Arsenate reductase (Bacteroidota): VH/VL design notes

The target is a bacterial arsenate reductase, an enzyme that reduces arsenate to arsenite; the sequence used may be one domain of it.

Target sequence: MEDKIYHLSTCDTNRKILAEVKPGKKVKQINIKENNISEEDLDYVAEQLGGYEQVFSRKAQKYRKLGLHERELSEQEIKQLILEEYTFLKRPVSIINGKAFAGYTKEMVEGLKAELHAKKK

The site combines helix and loop residues from four stretches of the target: 8 to 17 with K33 nearby, 57 to 65, 86 to 91, and 104 to 106. It is rich in lysine and arginine, with a few polar and greasy patches between them. The binder is an antibody Fv. Its residues are labelled VH or VL and numbered sequentially along each chain; unlabelled residues belong to the target.

Starting design: VH: QVQLQQWGAGLLKPSETLSLTCAVYGVSITDRYQYWIRQPPGKGLEWIGEIDNEGFIMYNPSLKSRVTISVDTSKNQFSLKLSSVTAADTAVYYCARANNEDGDQYEGRFDIWGQGTMVTVSS VL: DIQMTQSPSSLSASVGDRVTITCRASQSDSDPTNWYQQKPGKAPKLLIYASHFLQSGVPSRFSGSGSGTDFTLTISSLQPEDFATYYCQQDPDGIGTFGQGTKLEIK

Predicted starting complex, target first:
């Protein structure tokens, strides 16, 4: 697995996270507005984190505009939404040393930083 | 600098229509999301409604039947009307802006507020 | 509907004290929590967003933490200007939901 971070370059929270964790030049940084998460990477991250729900963002404009807040969504519906519209991806999403990280919580940020700066094996 | 300034009548009788206006300075009203939020005396804050940067309007379901939010882009202003007021509508009314500055991302935090307008509905 | 319940509803503390205010969401969600300070006669002022990020211009004595249903605002060393009411807020389903407030009084 290639080390990579999916982010949105215009998102203030994503910029603050990247500045804090300092991923280095060897980590590929992918702006999801230009290149959305691949199905392969989405499946990998979702399996590690316990479902597509764990990488789904209800903060997207389209969540309310499509009325999604009024009903429950299946895992397959969530996957489809993320693949069709990048704003549904909870951000940032990282795959570092084969480990998946998603979101903006303090625990996620600290864990990502630790993994990025762990000694090589 | 972005600033919000609001005005409107502060004393109403029951059954009248509350009408408030908020002017946006320093940016275009179409650049960010605009909100109305109220606070009854001694109580917490209640979200009333939102206008997004494309003109889509969403209302608090508890107020939806009585509330209208509108925009005048030529004046860089937006307004609140609340019909059929009662004493329960007595509150300080705020206009506010969410900081959605870097794209089509909703972030749900209110970083700029108007000065507030106290509206009293007499009994 | 989600409810945000703050505790305590009021407290008194001295300059230099460490103060912790809590906010409990009625449902566990992944929604971030924001914190506001409001002084009498003034609009609320954003302090903390996304549960732990400090808003620009806010003193570093303010911090936020929490996950699941329980969130906290901490003032590490209380200053005289920190007399105010504090509100937590989440935005589930796009509707802003605020806690009922915590009034902090300076002895």
């Amino acid at each position: 697995m290639e080390d990579k971070i999916y982010h949105l370059s215009t998102c203030d929270t994503n910029r603050k996270i990247l500045a804090e964790v300092k991923p280095g030049k060897k980590v590929k940084q992918i702006n999801i507005k230009e290149n959305n998460i691949s199905e392969e990477d989405l499946d990998y991250v979702a399996e590690q984190l316990g479902g597509y729900e764990q990488v789904f963002s209800r903060k997207a404009q389209k969540y309310r505009k499509l009325g999604l807040h009024e009903r429950e969504l299946s895992e397959q519906e969530i996957k489809q939404l993320i693949l069709e519209e990048y704003t549904f991806l909870k951000r940032p999403v990282s795959i570092i040393n084969g480990k998946a990280f998603a979101g903006y919580t303090k625990e996620m940020v600290e864990g990502l930083k630790a993994e990025l700066h762990a000694k090589k094996k | 600098q972005v600033q919000l300034q609001q005005w409107g009548a502060g004393l109403l009788k029951p059954s009248e229509t509350l009408s408030l206006t908020c002017a946006v300075y320093g940016v275009s009203i179409t650049d960010r999301y605009q909100y109305w939020i109220r606070q009854p005396p001694g109580k917490g804050l209640e979200w009333i409604g939102e206008i997004d940067n494309e003109g889509f309007i969403m209302y608090n379901p508890s107020l939806k039947s009585r509330v209208t939010i509108s925009v005048d882009t030529s004046k860089n202003q937006f307004s609140l009307k609340l019909s059929s007021v009662t004493a329960a509508d007595t509150a300080v009314y705020y206009c506010a802006r969410a900081n959605n500055e870097d794209g089509d991302q909703y972030e749900g935090r209110f970083d700029i507020w108007g000065q507030g307008t106290m509206v009293t509905v007499s009994s | 509907d989600i409810q945000m319940t703050q505790s305590p509803s009021s407290l008194s503390a001295s300059v230099g004290d460490r103060v912790t205010i809590t906010c409990r969401a009625s449902q566990s969600d992944s929604d971030p929590t924001n914190w506001y300070q409001q002084k009498p006669g003034k609009a609320p002022k954003l302090l903390i967003y996304a549960s732990h990020f400090l808003q620009s211009g806010v003193p570093s004595r303010f911090s936020g933490s929490g996950s699941g249903t329980d969130f906290t605002l901490t003032i590490s060393s209380l200053q005289p200007e920190d007399f105010a009411t504090y509100y937590c807020q989440q935005d589930p389903d796009g509707i802003g939901t605020f806690g009922q407030g915590t009034k902090l009084e300076i002895k």

All structures here are computed models, and each outcome is a predicted shift in binding that nobody has measured. Each round changed the best design so far, called the baseline.

1. Round 1 made three changes: E to N at position 54 and Y to W at position 106 in VH, and F to I at position 53 in VL. VH E54 formed a salt bridge with K65, VH Y106 packed against K59 and R64, and VL F53 sat on T13, K16 and I17. Predicted binding strength for this variant was lower than for the baseline, which stayed in place. N54 had no lasting contact, W106 kept only a backbone-to-backbone hydrogen bond with K59, and I53 lost I17. A neutral asparagine cannot pair with a lysine's charge, which may have contributed, but the three changes were not separated.

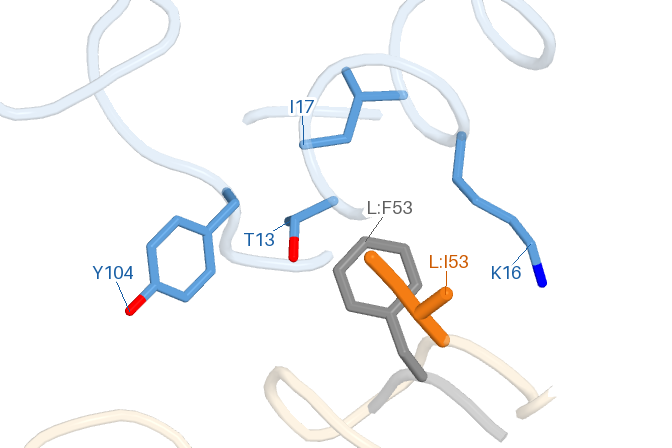
F to I at position 53 in VL, old side chain gray and new one orange, beside T13, K16, I17 and Y104 of the target in blue. Here and below, any dashes link polar atoms that lie close in one sampled model; the text follows the consensus of the predictions, so the two can differ.

2. Round 2 paired Y to R at position 106 in VH with D to S at position 93 in VL. Y106 packed on K59 and R64; VL D93 only grazed R64. The variant was expected to bind the target about as well as the baseline, which was kept. R106 held K59 through a backbone-to-backbone hydrogen bond, and the backbone of S93 bonded to R64. Elsewhere, VL D31 lost its salt bridge with K59 while VH D52 gained a hydrogen bond to Q61, so gains and losses may have cancelled.

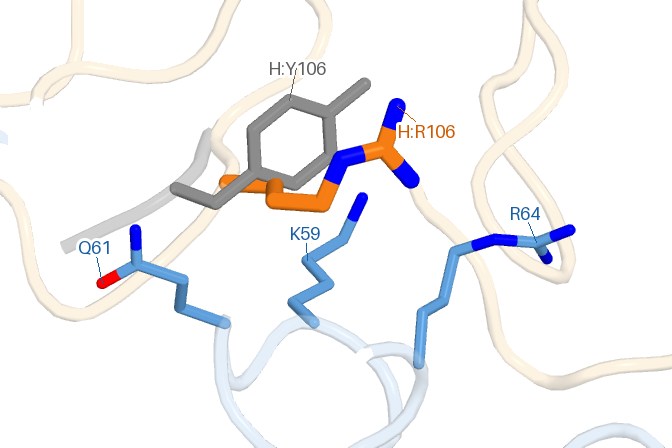
Y to R at position 106 in VH, near K59, Q61 and R64 of the target.

3. Round 3 was a single change, D to R at position 93 in VL, where the aspartate had only a marginal contact with R64. The predicted outcome was no real change in binding, and the baseline stood. R93 was just as marginal against R64. Even a reversed charge made little difference, which would fit a side chain that hardly engages the target.

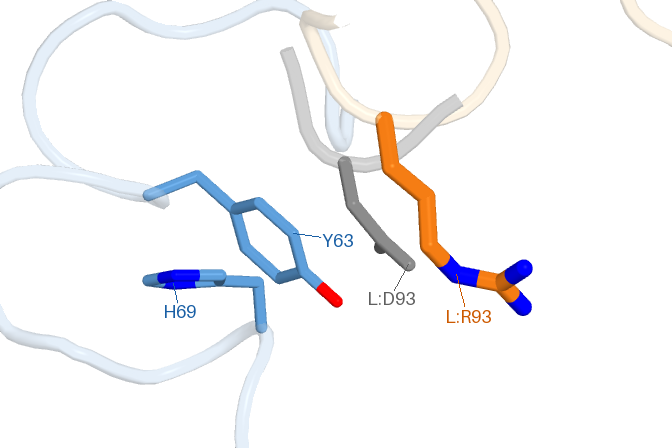
D to R at position 93 in VL, with Y63 and H69 of the target.

4. Round 4 was G to T at position 103 in VH, in the third heavy-chain loop. The glycine had no lasting contact. Predicted binding strength was higher than for the baseline, so T103 was carried forward. The backbone of T103 now bonded to Q61, and neighbouring VH D104 formed a backbone-to-backbone hydrogen bond with the same residue. The benefit probably came from these backbone bonds, since the threonine side chain showed no contact of its own.

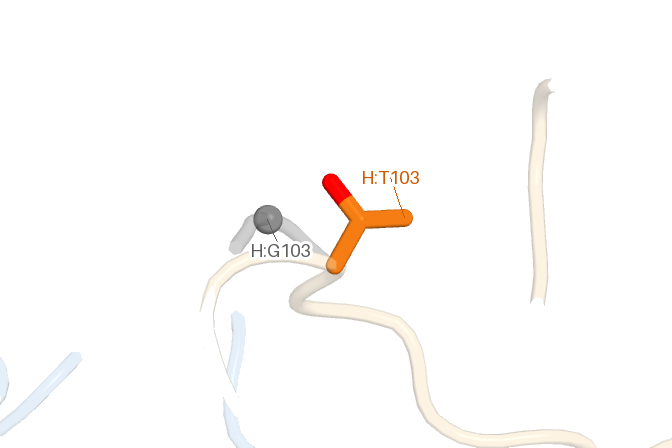
G to T at position 103 in VH, with the old binder laid over the new pose and no target residue close enough to draw.

5. Round 5 was D to L at position 52 in VH. D52 made a salt bridge with K65 and a hydrogen bond to Q61. The variant was predicted to bind the target far less tightly than the baseline, which was retained. L52 merely skirted both residues, and nearby VH N53, E54 and M58 lost their contacts with Q61, K65 and R64. Leucine has neither charge nor polarity to offer a lysine, which is the likely root of the loss.

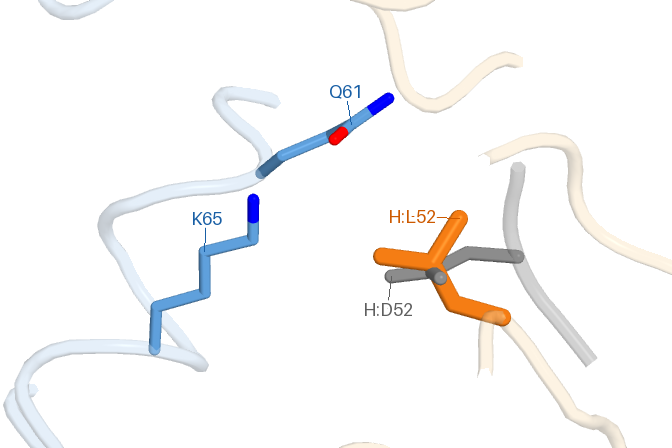
D to L at position 52 in VH, facing Q61 and K65 of the target.

6. Round 6 made three changes in VH: E to D at position 50, N to Q at position 53 and F to L at position 56. E50 formed a salt bridge with R64, N53 a hydrogen bond to Q61, and F56 packed on K65. The predicted outcome was a loss of binding, and the baseline stayed. D50 and Q53 kept their partners, while L56 moved onto R64. The changed residues therefore do not explain the result well; lost contacts from VH Y33 and D104 to Q61, and from Y106 to R64, may.

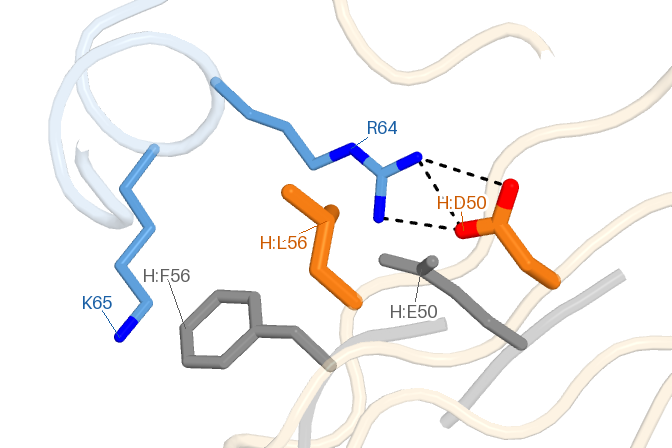
E to D at position 50 and F to L at position 56 in VH, around R64 and K65 of the target.

7. Round 7 tested N to D at position 53 in VH alone. The asparagine hydrogen-bonded to Q61. Predicted binding strength was lower than for the baseline, which was kept. D53 hovered near Q61 and K65 without a firm contact. VH Y33 switched its hydrogen bond from Q61 to R64, VH E101 lost a salt bridge with R15, and VH Q105 no longer packed on K59. This combined loss, rather than position 53 alone, may be the reason.

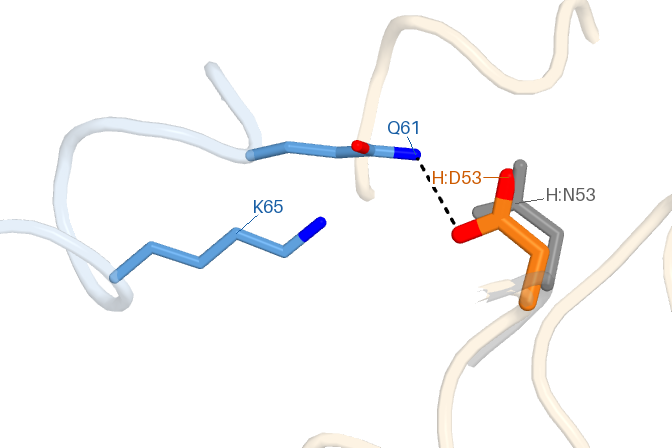
N to D at position 53 in VH, by Q61 and K65 of the target.

8. Round 8 combined F to Q at position 56 and E to Y at position 107 in VH with H to L at position 52 in VL. F56 packed on K65, and E107 was only just in reach of C11. The side chain of VL H52 bonded to the backbone of Y104 and K106 and packed on T105 and K106. The variant was predicted to bind the target less tightly than the baseline, which remained. Q56 touched nothing, Y107 only brushed K59, and L52 kept just its packing on K106. Leucine cannot replace histidine's hydrogen bonds, a plausible part of the loss, though the changes were not isolated.

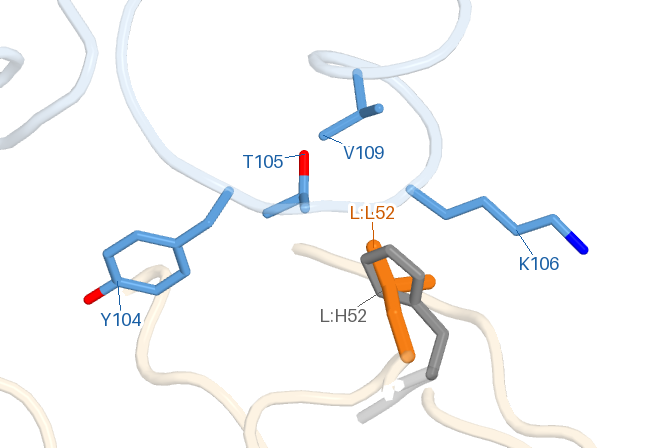
H to L at position 52 in VL, among Y104, T105, K106 and V109 of the target.

9. Round 9 changed D to G at position 104 and Y to R at position 106 in VH. D104 hydrogen-bonded to Y86, packed on T87 and shared a backbone-to-backbone bond with Q61. Y106 had a similar backbone bond with K59 and packed on Q61 and R64. The predicted outcome was a gain in binding, and both changes joined the baseline. Both backbone bonds survived without the side-chain contacts. VH D102 gained a salt bridge with K33 and a backbone hydrogen bond to T10, while VH E50 lost its bridge with R64. The new pairing of opposite charges at K33 may have helped; which change brought it about is unknown.

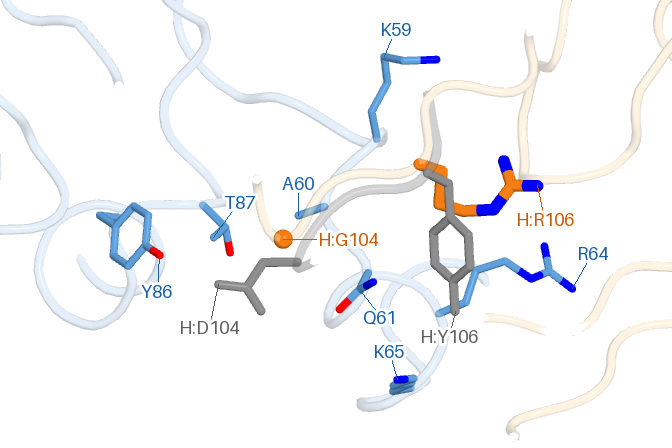
D to G at position 104 and Y to R at position 106 in VH, near K59, Q61, R64, Y86 and T87 of the target.

10. Round 10 brought N to D at position 53 together with E to L at position 107, both in VH. N53 hydrogen-bonded to Q61; E107 had no lasting contact. Predicted binding strength was level with the baseline, which did not change. D53 only skimmed Q61, L107 touched nothing, and VH R109 lost its salt bridge with D12. The contacts do not show why these losses went unpunished.

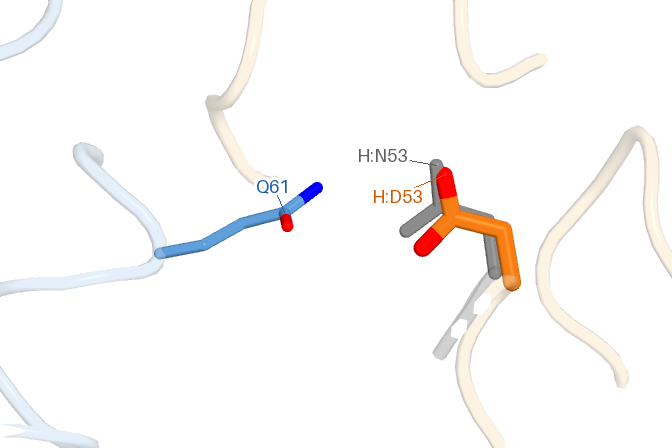
N to D at position 53 in VH, opposite Q61 of the target.

11. Round 11 joined I to T at position 57 in VH with D to E at position 31 and P to E at position 32 in VL. I57 had no lasting contact, VL D31 packed on K59 and formed a salt bridge with it, and VL P32 packed on Y104. The variant was predicted to bind the target more tightly than the baseline, and all three changes were adopted. E31 now paired with K90 and packed on T105. E32 took over the salt bridge with K59 and added a hydrogen bond to Y104. Two acids each meeting a lysine is the likeliest reason, although T57, still without contact, was not tested apart.

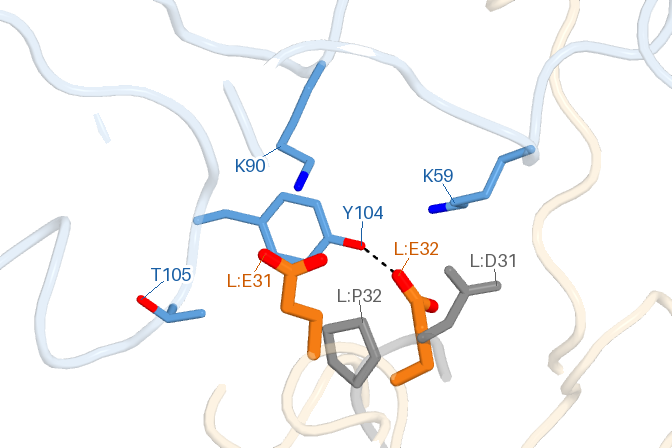
D to E at position 31 and P to E at position 32 in VL, with K59, K90, Y104 and T105 of the target.

12. Round 12 made three changes in VH: D to N at position 102, T to V at position 103 and R to K at position 106. D102 bridged to K33 and met T10, T103 packed on L8 and C11, and R106 held K59 by its backbone. The predicted outcome was no real change in binding, and the baseline stayed. N102 gave up K33 but bonded to T10 and packed on L8 and C11; V103 was left with slight contact near Y86 and T87; K106 kept the backbone bond. A new salt bridge from VH E107 to K59 may have offset the one lost at K33.

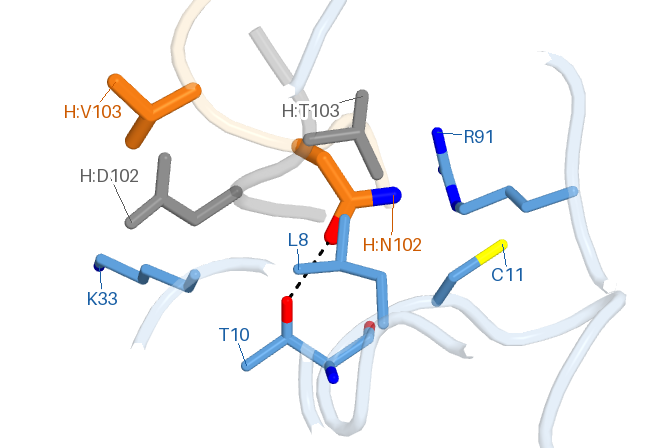
D to N at position 102 and T to V at position 103 in VH, around L8, T10, C11 and K33 of the target.

13. Round 13 combined D to E at position 52 and N to P at position 53 in VH with Y to E at position 49 in VL. D52 bridged to K65, N53 only grazed K65, and VL Y49 hydrogen-bonded to D12 and K16. Predicted binding strength was lower than for the baseline, which was kept. E52 retained its salt bridge, P53 touched nothing, and E49 bridged to K16 and bonded to T13. Lost contacts from VL E32, H52 and F53 may have outweighed that new charge pairing.

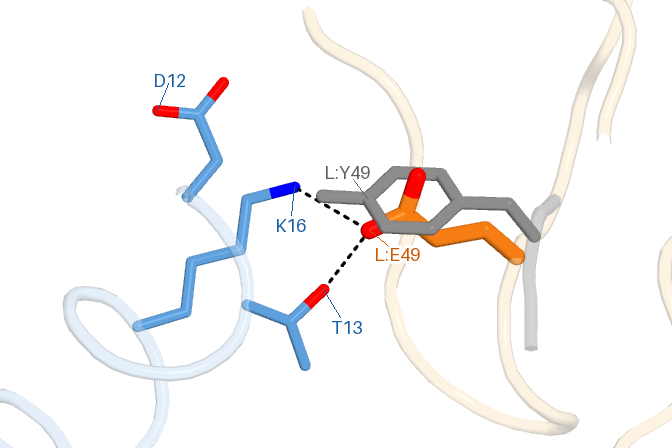
Y to E at position 49 in VL, beside D12, T13 and K16 of the target.

14. Round 14 put N to D at position 53 and E to Q at position 107 in VH alongside E to D at position 31 in VL. The two VH residues had only fringe contacts, with K65 and K59; VL E31 bridged to K90 and packed on T105. The variant was expected to bind the target as well as the baseline, which stood. D53 and Q107 had no lasting contact, and D31 kept T105 but lost K90, perhaps because aspartate is shorter. Why that cost nothing is not clear from the contacts.

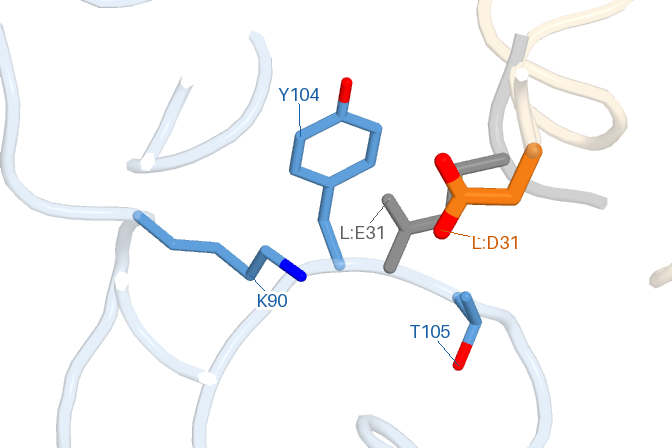
E to D at position 31 in VL, by K90, Y104 and T105 of the target.

The overall best was therefore the round 11 design, predicted to bind far better than the start. It carries T57, T103, G104 and R106 in VH, and E31 and E32 in VL.

Final design: VH: QVQLQQWGAGLLKPSETLSLTCAVYGVSITDRYQYWIRQPPGKGLEWIGEIDNEGFTMYNPSLKSRVTISVDTSKNQFSLKLSSVTAADTAVYYCARANNEDTGQREGRFDIWGQGTMVTVSS VL: DIQMTQSPSSLSASVGDRVTITCRASQSDSEETNWYQQKPGKAPKLLIYASHFLQSGVPSRFSGSGSGTDFTLTISSLQPEDFATYYCQQDPDGIGTFGQGTKLEIK

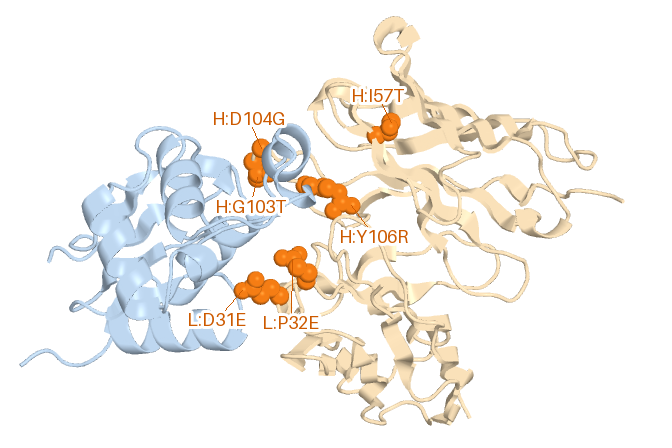
The whole final complex, target pale blue and binder pale orange, with the side chains that differ from the start as orange spheres.

What this target wants from a binder

The predictions favor acids facing the target's lysines. VH D52 is the clearest case: it pairs with K65, and leucine there was the costliest change. Glutamate kept that pairing, but only in a trio that lost ground. VH E54 also serves K65, and VL E32 serves K59 and Y104. At VL 31 either acid seems acceptable.

In the third heavy-chain loop, the backbone matters most at 104 and 106, which bond to Q61 and K59. Threonine at 103 was favored over glycine, and glycine at 104 with arginine at 106 was favored as a pair. Lysine at 106 also looked tolerable.

On the VL side, the predictions favor keeping Y49 for D12 and K16, a hydrogen-bonding H52 for the backbone of Y104 and K106, and a large, greasy F53 over T13, K16 and I17. Replacements at all three appeared only in losing combinations, so this advice is tentative.

VH N53 is ambiguous: aspartate alone lost ground early, yet was level in later combinations. VL 93 has little side-chain contact and tolerated change. Above all, the predictions advise against putting a greasy residue where an acid meets a lysine.